# Side-chain replacements in a nanobody against a thioesterase-like protein

The target is a fluoroacetyl-CoA-specific thioesterase-like domain-containing protein from Fusobacteriales.

Target sequence: MLEVGMKLEVEKLVTDNDTASKAASGAVEVLATPFMIAWMEEASLHLAQKGLENGLTTVGTEVNIKHLKGTLVGKTVKIVSVLREIDRKKLVFDVEALEDGVVVGTGTHTRFIIDPVKFYEKLKNAK

Starting nanobody, numbered sequentially along its chain: QVQLQESGGGLVQAGGSLKLSCTASGLTIYTYVMGWFRQIARKKREFVASISWIGGSTNYLDSVKGRFIISRDDAKNTLYLQMNSLKPEDTAVYYCAATPPFPGTSGNYSYLYWGQGTQVTVSS

Predicted starting complex, target first:
Amino acid sequence: MLEVGMKLEVEKLVTDNDTASKAASGAVEVLATPFMIAWMEEASLHLAQKGLENGLTTVGTEVNIKHLKGTLVGKTVKIVSVLREIDRKKLVFDVEALEDGVVVGTGTHTRFIIDPVKFYEKLKNAK
Amino acid sequence: QVQLQESGGGLVQAGGSLKLSCTASGLTIYTYVMGWFRQIARKKREFVASISWIGGSTNYLDSVKGRFIISRDDAKNTLYLQMNSLKPEDTAVYYCAATPPFPGTSGNYSYLYWGQGTQVTVSS
């Protein structure tokens, strides 16, 4: 069951595949913003999934995230997601990324609860 | 309350076959990305095979292509791995895993639920 205040923490090692050069956003070997955001979304998806009834999932609809500090390849980033708001099918998460206790990214992420079979069939049948 | 339970592991001679099963409770495998991973002694856990949600597209580790077949029975909520032409190098603990499909399960995304593993031993 979903409850406001539910929390998930995960650790991610920054690899050569997570850099700005691999994301085509730059040539610096640091964690690229889109991959940091993807990790925050993954954490929020997993957090929601643990509290959802069988047969439901969530889809992301909004990210509002600041990337405050670069992180080098070989460093570990902790991703934290906290369920801040539940409004019917709308879920809002507070998300952070931390390197050695220092916040390197922060913001919010919004997801909506869906029935994945109905969602898929609606998309498949749209013309 | 999600559980993934593997079965079907054991000892087999090189060139033989085994079929692994993974029964899921607390989730519906039809709407998850399902995968098999293995851990060879003293090595990192590696991807073996996956089958995507609903549409069922499959993906395989290159070294098992043509030998291993992932499949699922949605009515039984059970994932399978048919392992043919087994080699001693396939000896490992095999894990069933599941993750919801959005925003996509490639790249740096990881699997959410894991089974306890089943030992497969291939003797020469």

All structures and effects on binding here come from a prediction model, so they are plausible estimates rather than measurements.

## 1. S106H and Y109R

Together, these CDR3 replacements are expected to make little difference to binding. Neither original residue holds a steady contact. H106 now rests against target F35 and R109 grazes target E42, apparently to little benefit. The starting nanobody remains the working design.

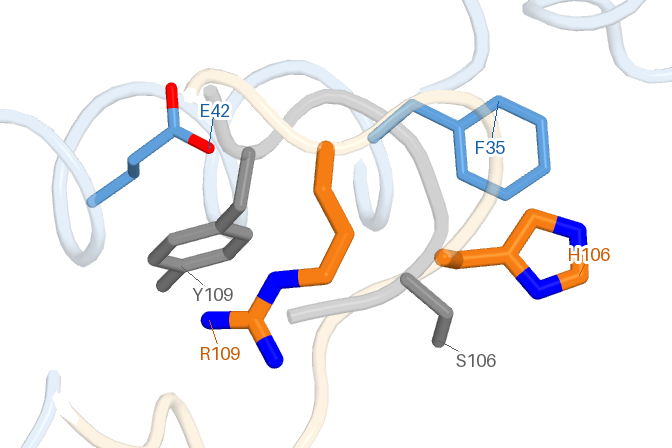
S106H and Y109R near target F35 and E42, with the old binder laid onto the new pose, old side chains gray, new ones orange and target residues blue. These views use one predicted model apiece and draw its polar contacts as dashes; only those that persist from model to model count as bonds in the text.

## 2. W53V and P103H

This variant is expected to hurt binding. In the working design, W53 of CDR2 lies against target P116 and Y120, and P103 of CDR3 against target E41. The variant has no reliable pose. Valine offers less surface than tryptophan, and losing proline may loosen the loop; either could matter.

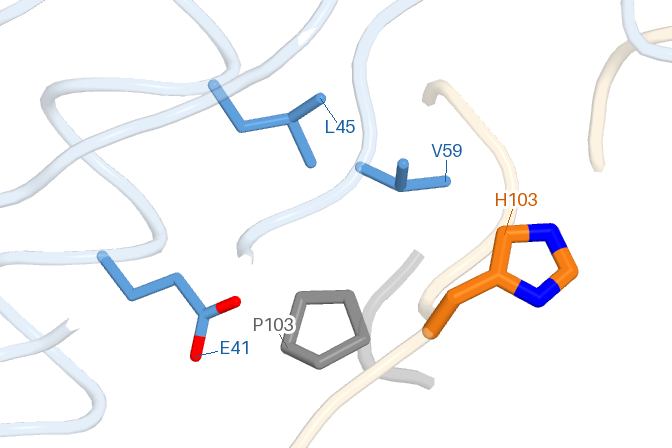
P103H laid onto the earlier pose, near target E41, L45 and V59.

## 3. P103Y and Y113L

These CDR3 replacements are expected to hurt badly. Tyrosine displaces the compact proline beside target E41, while leucine replaces a ring that only brushes target Q49 and K50. The model cannot place the variant with confidence. Both variants lacking P103 fare poorly, though each carries another change.

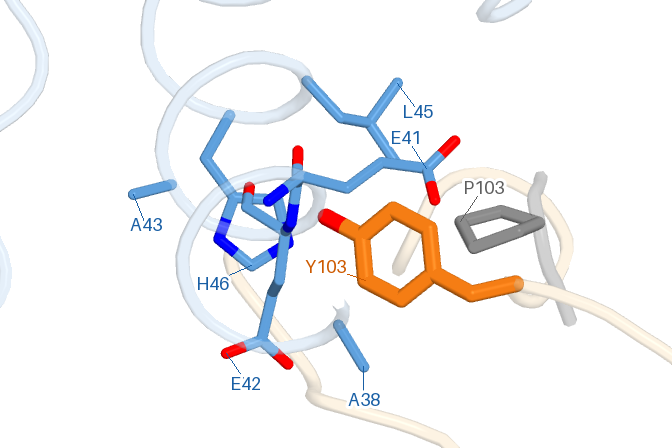
P103Y laid onto the earlier pose, near target E41, E42 and L45.

## 4. S110A and Y113K

Here too, the CDR3 changes are expected to hurt greatly. Alanine lacks the hydroxyl of S110, which hydrogen-bonds to target E42. Lysine at 113 could bring positive charge near target K50. With no dependable pose, both explanations remain inferences.

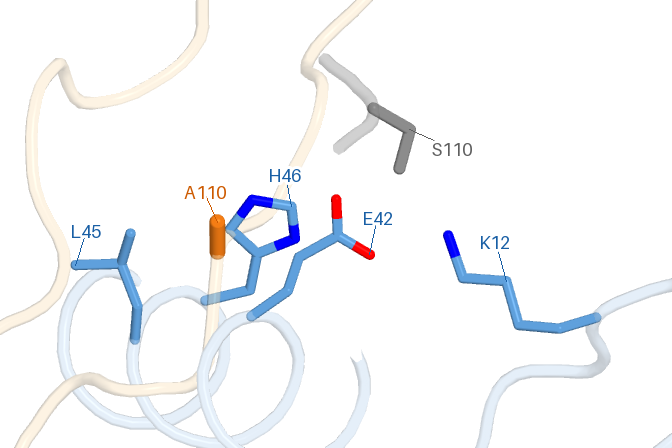
S110A laid onto the earlier pose, near target K12, E42 and H46.

## 5. L27I and Y113L

Binding is expected to be badly hurt, and no convincing pose emerges. L27 in CDR1 only skims target N54, and Y113 is similarly peripheral, so contacts explain little. Every variant lacking Y113 does very poorly, hinting that it supports the base of CDR3.

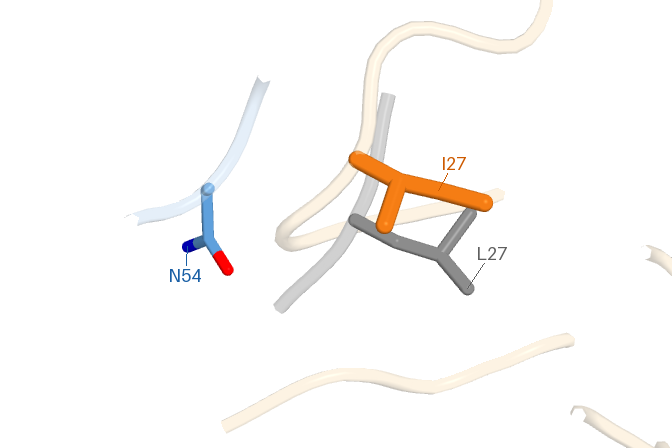
L27I beside target N54.

## 6. L27Q and S110Y

The pair is expected to hurt severely. Glutamine makes the lightly engaged position 27 polar, while tyrosine puts a large ring where serine bonds to target E42. Crowding is plausible, although the pose is too uncertain to show it.

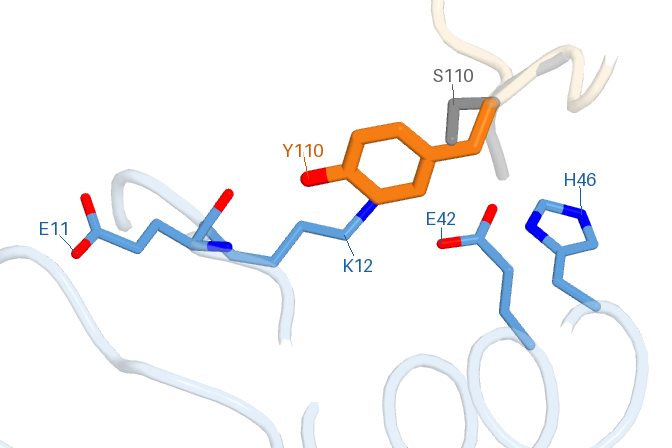
S110Y laid onto the earlier pose, near target K12, E42 and H46.

## 7. T31L and L112F

Combined, these replacements are expected to hurt a great deal. T31 in CDR1 sits against target P116, and L112 in CDR3 against the helix bearing target H46 and Q49. Both new side chains are larger and may not fit; the variant has no trustworthy pose.

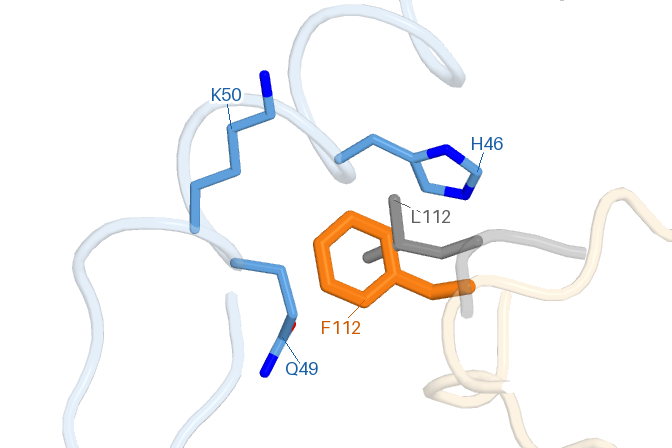
L112F beside target H46, Q49 and K50.

## 8. I54T and T99N

This variant is expected to help, and it becomes the working design. T54 in CDR2 keeps isoleucine's contact with target Y120, and N99 in CDR3 keeps threonine's hydrogen bond to target H46. Elsewhere, binder W53 gains contact with target V117, and binder F102 with target E41 and L45. The benefit may come from a small shift in seating, attributable to neither replacement alone.

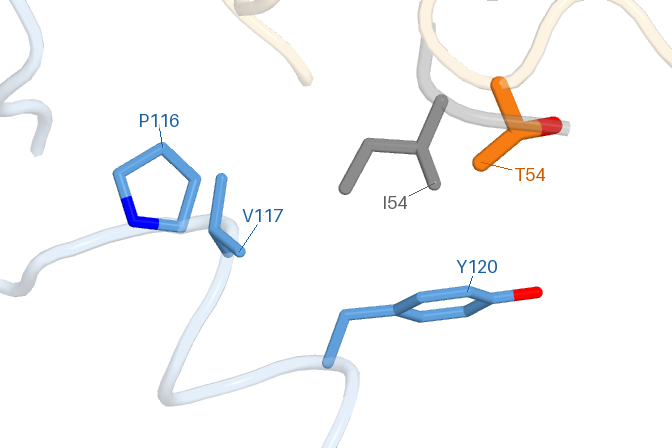
I54T near target P116, V117 and Y120.

## 9. Y109P and L112R

These CDR3 changes are expected to hurt sharply. Y109 has no lasting contact, but proline would constrain its backbone. L112, now lying against target H46, Q49 and K50, gives way to a positive side chain that may suit this patch poorly. No reliable pose is found.

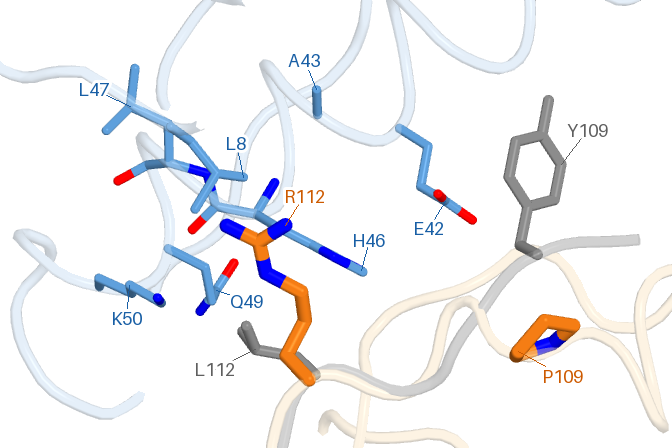
L112R and Y109P laid onto the earlier pose, near target E42, H46, Q49 and K50.

## 10. Y109F and S110R

The variant is expected to hurt considerably. Y109F merely removes a hydroxyl from a residue without steady contacts. S110, however, hydrogen-bonds to target K12 in the working design, and arginine would bring bulk and like charge there. That makes S110R the likelier cause, though the pose is unresolved.

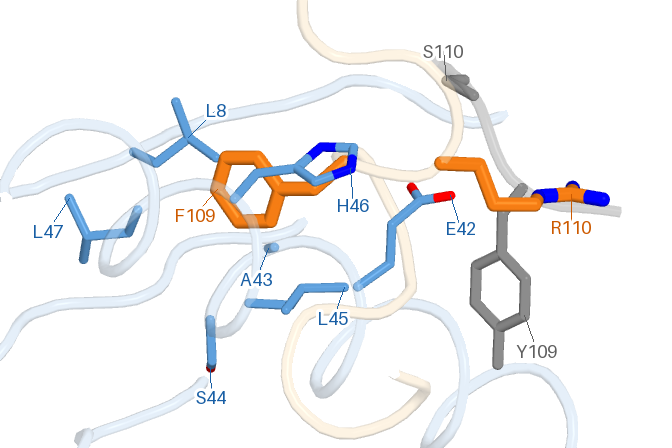
Y109F and S110R laid onto the earlier pose, near target E42, L45 and H46.

## 11. N99D and S110R

Again, binding is expected to be hurt severely, and placement is uncertain. Aspartate removes the donor group of N99, which bonds to target H46, while arginine again replaces the serine beside target K12. Since S110R recurs, this says little about aspartate itself.

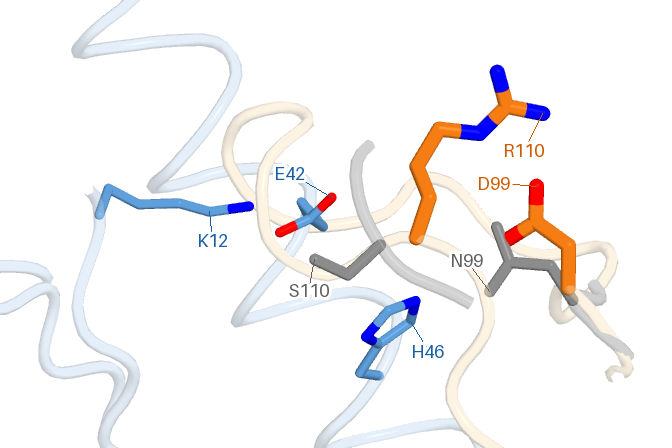
S110R and N99D laid onto the earlier pose, near target K12, E42 and H46.

## 12. Y30N and N99R

These replacements are expected to hurt. N30 in CDR1 loses tyrosine's contact with target V117, and R99 loses the hydrogen bond to target H46, perhaps because it is too long. Binder Y109 gains contact with target L45, and the backbone of binder S110 bonds to H46. However, binder F102 and L112 part from target E41 and K50, respectively.

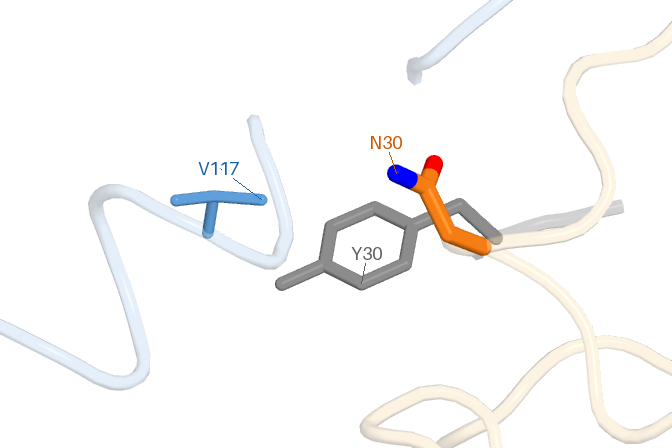
Y30N beside target V117.

## 13. F102L and L112S

Making both CDR3 residues smaller is expected to hurt heavily. F102 covers target E41, E42 and L45, while L112 covers target H46, Q49 and K50. The variant has no credible pose, perhaps because too little nonpolar surface remains against this helix.

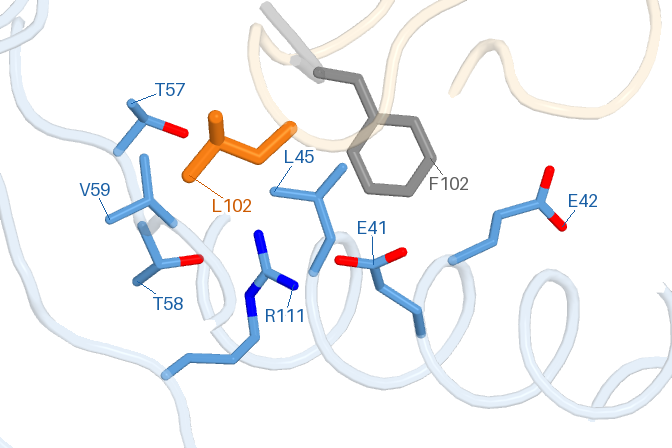
F102L laid onto the earlier pose, near target E41, E42, L45 and V59.

## 14. G55D and G107R

This pair is expected to help and is carried forward. Neither glycine has a steady contact, nor does D55 in CDR2, but R107 in CDR3 reaches N17 in a target loop. Binder P101 now meets target T57 and P116, while binder F102 trades target E41 and L45 for I114. The added reach or the repacking could explain the gain.

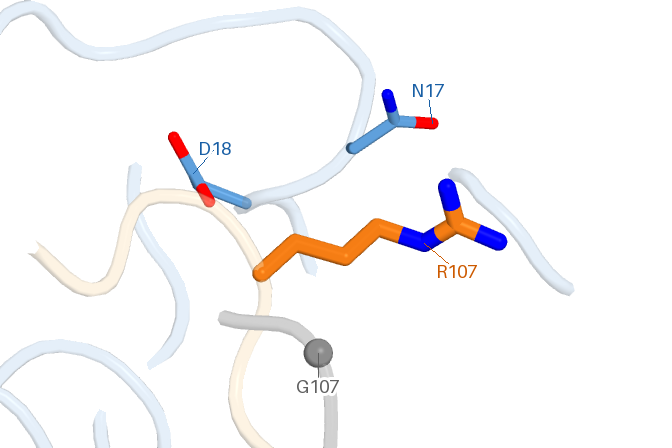
G107R near target N17 and D18, with the old binder laid onto the new pose.

## 15. Y30R, P101G, S106H and Y109R

Together, these replacements are expected to help, giving a new working design. R30 only grazes target V117, where tyrosine sat firmly, and G101 gives up most of proline's contact with target T57 and P116. H106 settles against target A38, whereas serine only brushed A38 and W39. R109, like tyrosine, stays marginal to target K12 and E42.

Binder F102 gains target V59 and Y120, possibly because glycine lets the loop seat its ring better. S106H and Y109R made little difference in variant 1, so the other replacements or the changed background probably matter.

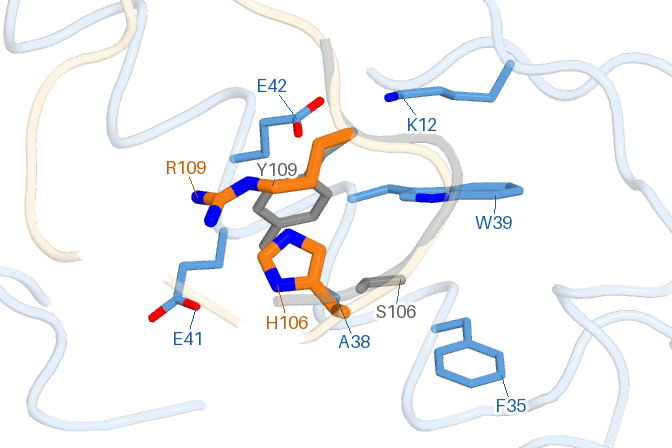
S106H and Y109R near target K12, A38, W39 and E42.

## 16. L27K and S110T

This variant is expected to hurt. K27 engages target N54 more closely than leucine and bonds to the backbone of target L52. T110 keeps serine's bonds to target K12 and E42 and adds one from its backbone to target H46. Binder R107 also bonds to the backbone of target N17. The loss is the hydrogen bond from binder Y32 to target Q49, which may outweigh these gains, though contacts alone do not settle it.

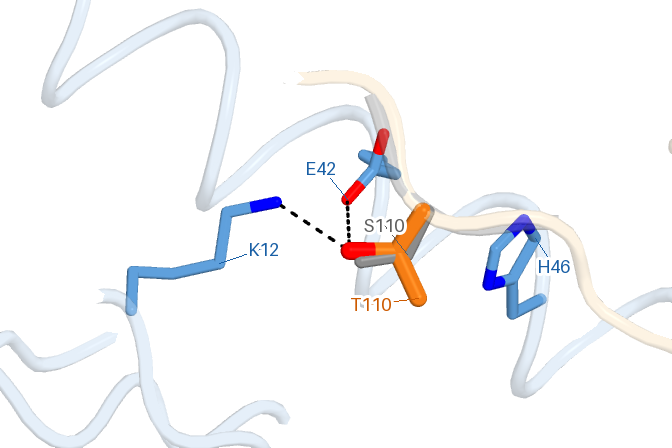
S110T near target K12, E42 and H46.

## 17. L27R, T54S, F102G and R109N

The combination is expected to hurt greatly. Glycine removes the ring nestled among target V59, I114, P116, F119 and Y120, and only skims target L45. S54 loses target Y120. Binder Y32, P100 and H106 also lose target Q49, L45 and A38, respectively.

Polar contacts grow: R27 meets target N54 and bonds to the backbone of target L52 and E53, N109 bonds to target K12 and the E11 backbone, and binder R107 forms a salt bridge with target D18. These apparently cannot make up for the lost packing.

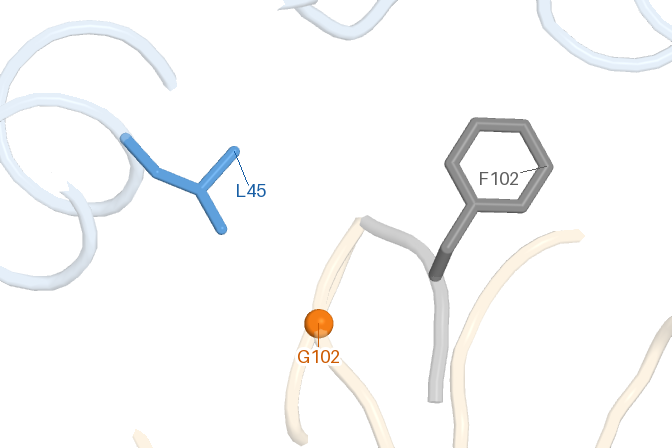
F102G beside target L45, with the old binder laid onto the new pose.

## What the predictions favor

The best design is variant 15, carrying Y30R, I54T, G55D, T99N, P101G, S106H, G107R and Y109R. It has a confidently modelled interface and is predicted to bind far better than the starting nanobody.

Final sequence: QVQLQESGGGLVQAGGSLKLSCTASGLTIRTYVMGWFRQIARKKREFVASISWTDGSTNYLDSVKGRFIISRDDAKNTLYLQMNSLKPEDTAVYYCAANPGFPGTHRNRSYLYWGQGTQVTVSS

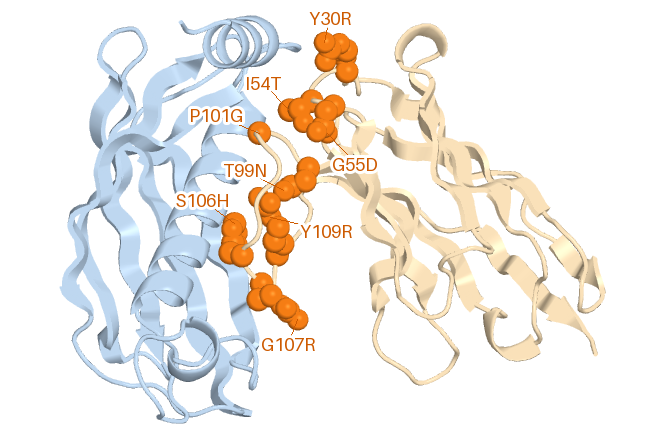
The final complex, with the target pale blue, the binder pale orange and side chains that differ from the start as orange spheres.

The predictions favor aromatic cover for the target's nonpolar patch: binder F102 against V59, I114, P116, F119 and Y120, and binder W53 against P116 and V117. Compact threonines at binder 31 and 54 flank this patch.

Along the target helix, they favor binder Y32 bonding to Q49, a short polar residue at 99 bonding to H46, and nonpolar P100 and L112 lying alongside. Binder 110 appears to need serine, which bonds to target K12 and E42. Nearby, binder H106 and R107 meet target A38 and N17, and binder N108 bonds to target K12, L13 and D18.

Avoid enlarging S110, shrinking W53 or F102, or trading nonpolar packing for peripheral hydrogen bonds. Every variant altering binder L27, P103, L112 or Y113 is also predicted to bind worse. Because replacements always come in groups, these preferences are firmer for combinations than for any single residue.